# Side-chain replacements in a nanobody designed against BnaA06g15990D

A binder for this helical site on BnaA06g15990D, a protein from Brassiceae, must complement two kinds of chemistry at once. Aromatic and aliphatic side chains lie beside acidic and basic ones, so covering the nonpolar surface risks stranding a charge without water or a partner.

Target sequence, possibly one domain of the protein: MTFVHLLLIRRRTSIKTIAKLTAAKAWINAIETLDNIEGSLLPKAKDRRSKEEFAACRKAYRLVDAHLDNALKYLYLKDYRFMRAYQALALVNISMCRTSFFHPTPMVYANWNMKILTDIAIYAGKILAPPPPLRTKTKKKTP

Starting nanobody (VHH): QVQLQESGGGLVQPGGSLRLSCAASGTTRSLKIAGWYRQAPGKERELVASIIGRVVPEYAESVEGRFTISRDNVKNTLYLQMNSLKPEDTAMYYCRDNLYNSWGQGTQVTVSS

Predicted structure:
Amino acid sequence: MTFVHLLLIRRRTSIKTIAKLTAAKAWINAIETLDNIEGSLLPKAKDRRSKEEFAACRKAYRLVDAHLDNALKYLYLKDYRFMRAYQALALVNISMCRTSFFHPTPMVYANWNMKILTDIAIYAGKILAPPPPLRTKTKKKTP
Amino acid sequence: QVQLQESGGGLVQPGGSLRLSCAASGTTRSLKIAGWYRQAPGKERELVASIIGRVVPEYAESVEGRFTISRDNVKNTLYLQMNSLKPEDTAMYYCRDNLYNSWGQGTQVTVSS
């Protein structure tokens, strides 16, 4: 995390740069997680329950990959609200994988890390395009 | 295991255009973090253009405004559109998948005056 730490220390680092780096890191991590599910966890699963659980996670992480890829598209287009919408969809799929297990699993750290990375990217996107404020009456309009 | 095959090189006059293609096989997740590199005779291999998913592409200064990198997600193919070619663009061009650390064999681009 030295790179992220250096960005935070500089305080002038643009929020756009932070959003780009965190969104890309989350997506790369999702790809690596999916590779691990398909290349290691599924082949090593010995019983039917484990095979079904990891297959559910593979399905979920294919959607995480697709959603975070779309989030990067909308970051490129500077549509930070759509970027966050796709990141929020990715969080749903991460949760679907996490909740498919009723016992300790090799996926615990991967799912936790994905949630953290995606949440950081979402927070950067909120700074770039905050939600509309609640409608309030203002008395400052004096033409 | 990612395997990359470049194509589209050739001989072209200055001011001409070429489109390089890099087809990937092995996994559908190939070329999501990728780039084009080139090596002229007697020189070190240098980055020409790179792309991360759908984030804004990055270019070497010498090709900015003339070259465009793009990726086709369906075909799993990376492209380099090269316009306004100059003799100094003459080199062997290589595709790289930066996530899986795979290289193609290269395609020669020759711009002769």

Residues are numbered sequentially along each chain, not by an antibody scheme. All structures and effects on binding are computed judgments about predicted interfaces, not measurements. Each round modifies the running best and is compared with it.

## Round 1: V55A

V55A shortens a CDR2 side chain that rests against target L72. The replacement is expected to enhance affinity and is carried forward. A55 meets target Y76, while binder R54 gains a backbone hydrogen bond to target D69. The smaller side chain may let the loop settle closer to the helix.

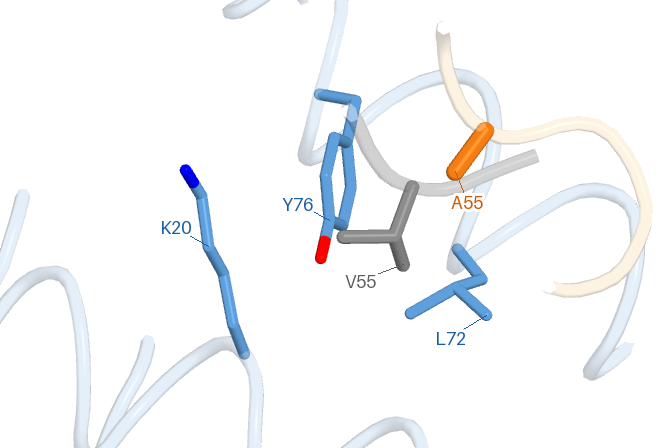
V55A near target K20, L72 and Y76, with the old side chain in gray, the new one in orange and target residues in blue. These views use one predicted model apiece and draw its polar contacts as dashes; the text follows the consensus of the predictions, so the two can differ.

## Round 2: R29I

In CDR1, R29 touches target L34 and forms salt bridges with D35 and E38. R29I substitutes a branched hydrocarbon. Predicted affinity falls sharply, and the running best stands. The variant has no reliably modelled binding position, plausibly because isoleucine cannot pair with the acidic residues.

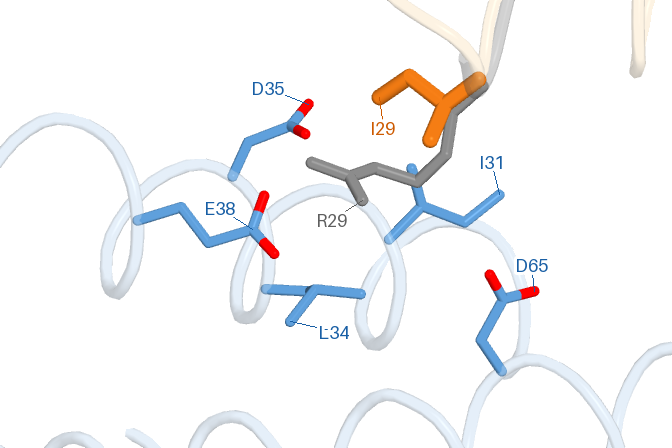
R29I laid onto the earlier design's pose, near target I31, L34, D35, E38 and D65.

## Round 3: R29K/G53A/E58N

R29K keeps the positive charge facing target D35 and E38. In CDR2, G53A enlarges a residue that grazes target W27 and D69, and E58N neutralizes one that skims Y76. The combination is expected to reduce affinity greatly and is discarded.

K29 retains the salt bridges, A53 presses against W27, and N58 finds no lasting partner. Binder R54 trades its backbone hydrogen bond to D69 for a salt bridge. Crowding at position 53 is possible, but no replacement can be singled out.

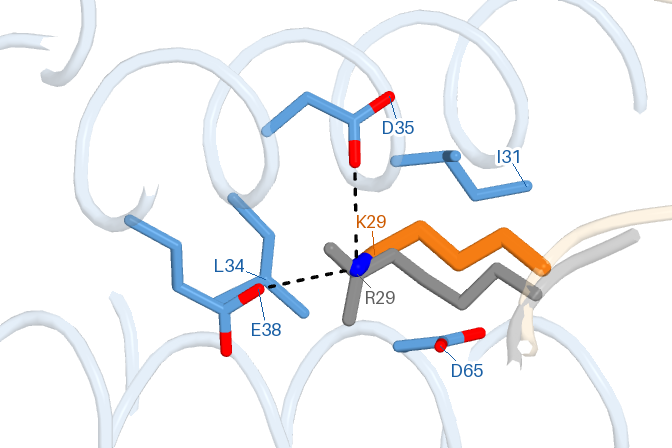
R29K near target I31, L34, D35, E38 and D65.

## Round 4: R29A

R29A trims the arginine that reaches target L34, D35 and E38 to a methyl group. A large reduction in affinity is expected, so R29 stays. Again the nanobody cannot be placed with confidence. With small and bulky nonpolar residues faring alike, a long cationic side chain appears to anchor this region.

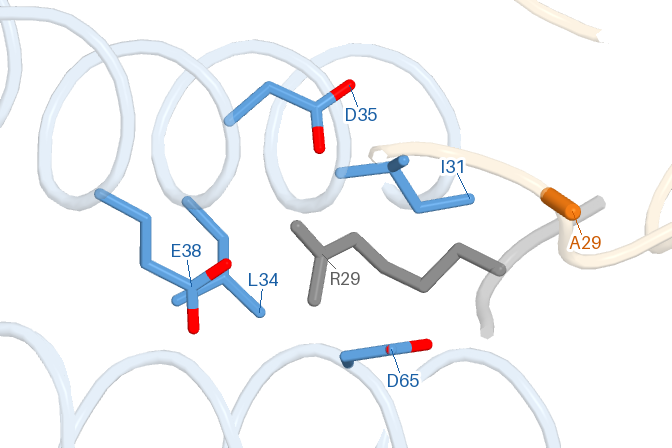
R29A laid onto the earlier design's pose, near target I31, L34, D35, E38 and D65.

## Round 5: G53T

G53T adds a branched, polar side chain where the binder only brushes target W27 and D69. This is expected to reduce affinity severely and is not retained. No dependable complex emerges. Space may be tight, or the loop may need backbone angles that glycine adopts most easily.

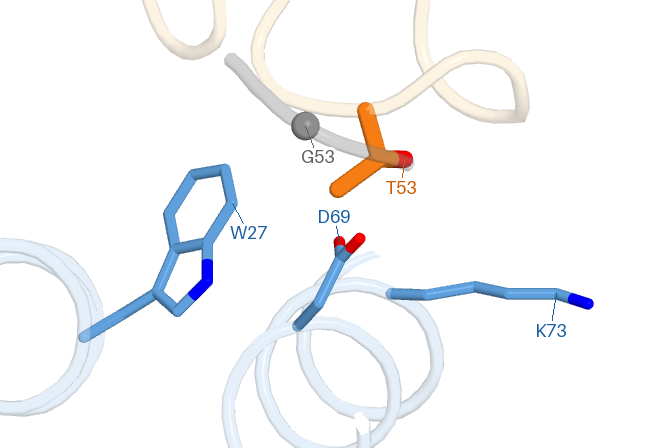
G53T near target W27, D69 and K73.

## Round 6: Y100N

Y100, in CDR3, lies against target D35 and hydrogen-bonds to it. Y100N puts a short amide in its place. Predicted affinity drops steeply, and the tyrosine is kept. N100 makes no persistent contact, probably for lack of reach. Gains elsewhere, including a salt bridge from binder E58 to target K20, apparently do not compensate.

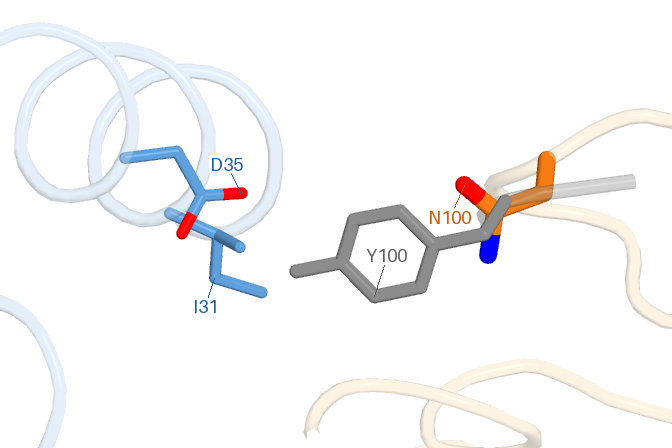
Y100N near target I31 and D35.

## Round 7: I52P

I52P introduces proline at a CDR2 position in slight contact with target W27, L72 and Y76. The variant is expected to bind far more weakly and is set aside. Its placement on the target is uncertain. Proline restricts the backbone and removes an amide hydrogen, either of which could distort the loop.

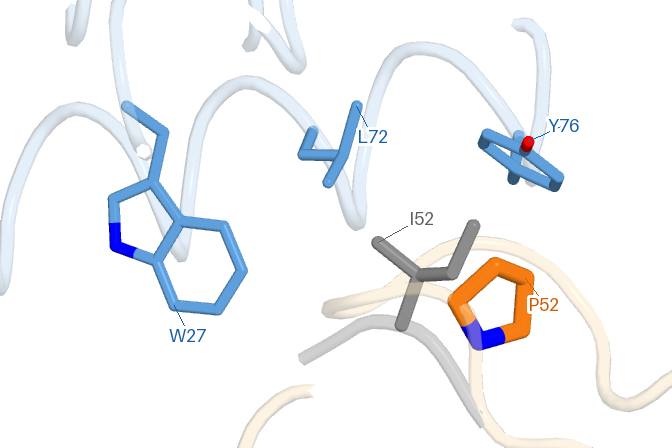
I52P laid onto the earlier design's pose, near target W27, L72 and Y76.

## Round 8: K32R

K32, in CDR1, leans on target W27 and forms a salt bridge with D65. K32R preserves its charge. An enhancement of affinity is expected, and the variant becomes the running best. The nanobody shifts, and R32 keeps those contacts while also pairing with D69. Its broad guanidinium group probably engages the acidic surface more readily than lysine's amine.

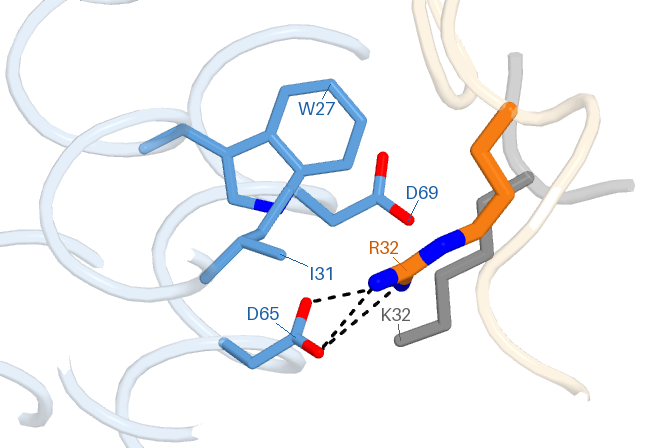
K32R near target W27, I31, D65 and D69.

## Round 9: R54S

R54, in CDR2, touches target D69 and K73, hydrogen-bonding to N70 and, through the backbone, to D69. Its charge sits near that of K73. R54S substitutes a small, neutral residue. The replacement is expected to enhance affinity and is adopted.

The pose adjusts, and S54 keeps the backbone bond and K73 contact while adding a hydrogen bond to D69. Binder I52 also closes on target L72. Relief of charge repulsion and a closer fit likely outweigh losing N70.

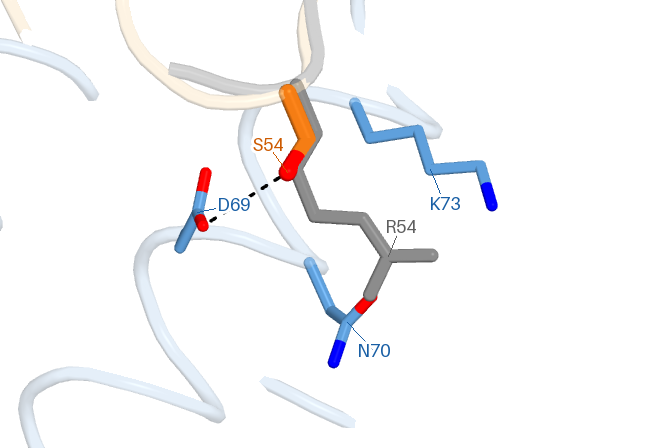
R54S near target D69, N70 and K73.

## Round 10: R29A/R32F/G53R

R29A removes the partner of target L34, D35 and E38. R32F places a neutral ring where arginine meets W27, D65 and D69, and G53R adds a long cation where glycine skims W27 and D69. Together they are expected to reduce affinity drastically, and none is kept. The binding position is unresolved. R29A alone already caused a large predicted loss, so the other replacements cannot be judged here.

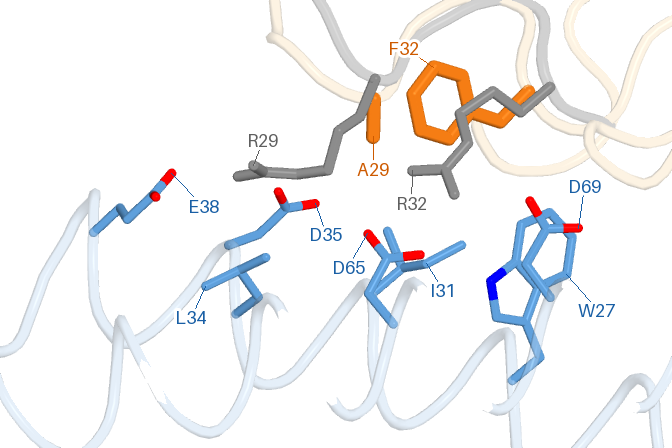
R29A and R32F laid onto the earlier design's pose, near target W27, I31, L34, D35, E38, D65 and D69.

## Round 11: R32Y/I52F/L99S

R32Y replaces the cation beside target W27, D65 and D69. I52F enlarges the residue against W27 and L72, while L99S shrinks a CDR3 residue touching I31. Much lower affinity is expected, leaving the running best unchanged. The complex is not reliably defined. Lost salt bridges and reduced nonpolar contact are plausible causes, but their effects cannot be separated.

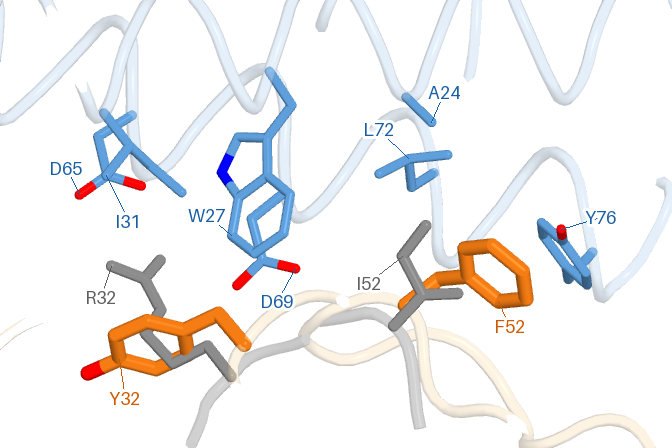
R32Y and I52F near target A24, W27, I31, D65, D69, L72 and Y76.

## Round 12: I52M/V56S/L99Y

I52M puts a flexible chain against target W27 and L72. V56S alters a CDR2 residue on the fringe of Y76 and L77, and L99Y brings a phenol to I31. The set is expected to enhance affinity, and all three go forward.

M52 spans A24, W27, L72 and Y76, and S56 rests on Y76. Y99 covers I31 and E32 and hydrogen-bonds to D35. Meanwhile, binder Y100 loses its bond to D35, and R32 its salt bridge to D69. Broader surface coverage may explain the gain, though this round credits no single replacement.

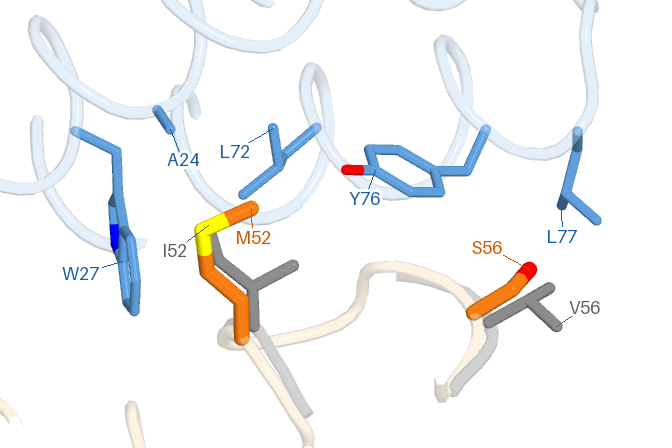
I52M and V56S near target A24, W27, L72, Y76 and L77.

## Round 13: M52Y

M52Y introduces a rigid ring at the patch formed by target A24, W27, L72 and Y76. Affinity is expected to remain about the same, and M52 is retained. Y52 touches only A24 and W27, while binder S54 fits more closely against target D69. The position seems to tolerate different large side chains.

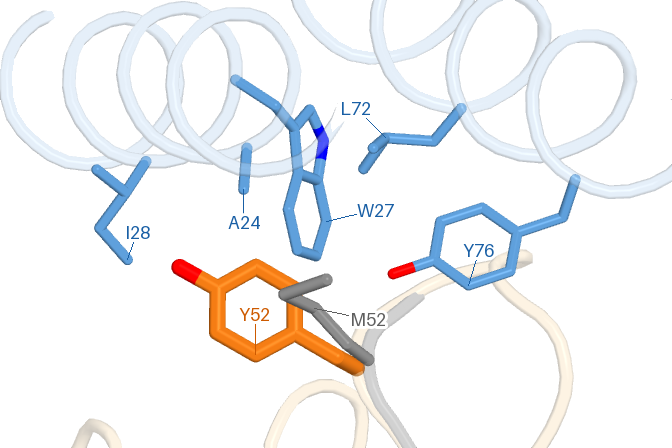
M52Y near target A24, W27, I28, L72 and Y76.

## Round 14: Y99V

Y99V removes the ring lying on target I31 and E32 and the hydroxyl that can bond to D35. The replacement is expected to reduce affinity and is dropped. V99 touches I28, I31 and E32 but offers no hydrogen bond, and binder S56 loses target Y76. Although binder R29 gains a salt bridge to target D65, tyrosine's combination of surface and polar reach appears preferable.

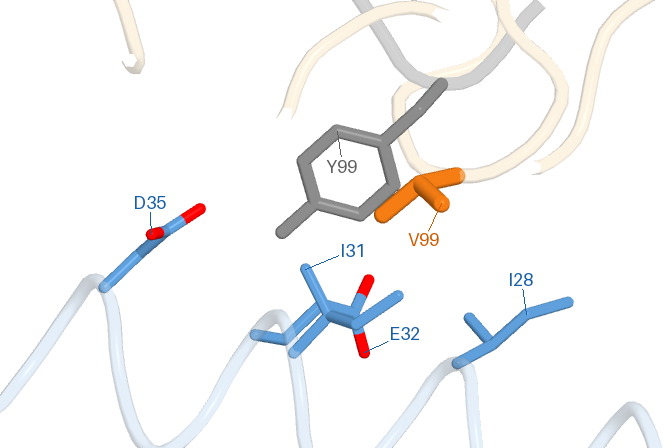
Y99V near target I28, I31, E32 and D35.

## Round 15: G53N

G53N adds an amide at the glycine that lightly touches target W27 and D69. A large loss of affinity is expected, so G53 remains. N53 contacts both residues and hydrogen-bonds to D69, so the contacts do not explain the result. As with threonine, loop strain or crowding is possible.

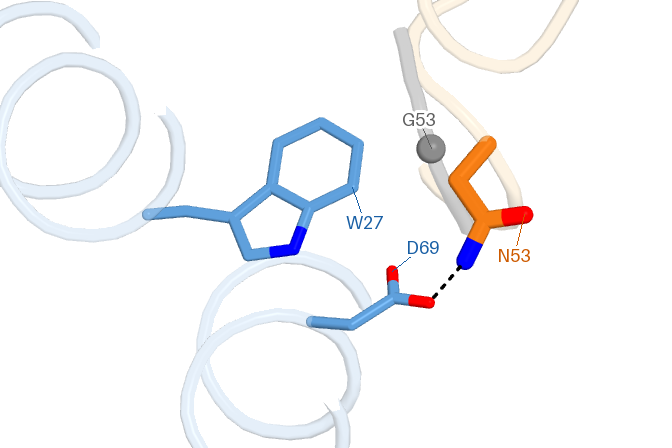
G53N near target W27 and D69.

## Round 16: A55G

A55G removes the methyl group now nestled against target L72 and Y76. Reduced affinity is expected, and alanine is kept. G55 only grazes L72, K73 and Y76. Since alanine also outperforms valine, a methyl group probably fills this space without holding the loop away.

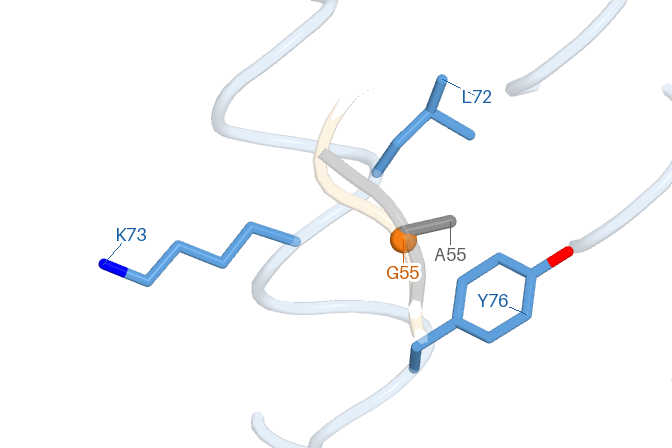
A55G near target L72, K73 and Y76.

## The resulting design

The best design overall comes from round 12 and carries K32R/I52M/R54S/V55A/V56S/L99Y. Its interface is predicted with confidence, and its expected affinity is far higher than that of the starting nanobody.

Final sequence: QVQLQESGGGLVQPGGSLRLSCAASGTTRSLRIAGWYRQAPGKERELVASIMGSASPEYAESVEGRFTISRDNVKNTLYLQMNSLKPEDTAMYYCRDNYYNSWGQGTQVTVSS

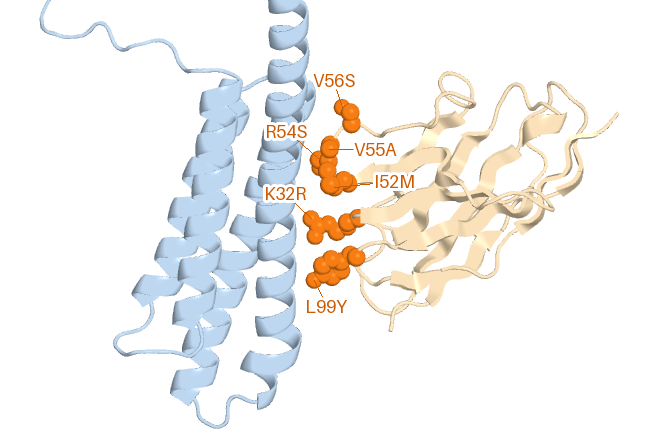
The final complex, with the target in pale blue, the binder in pale orange and side chains that differ from the start as orange spheres.

## What the target wants from a binder

In CDR1, the predictions favor arginine at position 29 to pair with target D35 and E38, despite the nearby positive charge of target R62. They also favor arginine at 32, against W27 and D65. Binder I33, never varied, covers target W27 and I28.

In CDR2, they favor a large side chain at 52, methionine or tyrosine, followed by compact residues: glycine at 53, serine at 54 to hydrogen-bond with target D69, and alanine at 55 against L72 and Y76. Binder S56 also meets Y76, but its contribution is not isolated.

In CDR3, they favor tyrosine at 99, covering target I31 and E32 and reaching D35. Binder Y100 matters while it bonds to D35, but is not retested after Y99 takes that role.

The predictions argue against nonpolar residues at 29, proline at 52, threonine or asparagine at 53, arginine at 54 beside target K73, valine or glycine at 55, valine at 99 and asparagine at 100.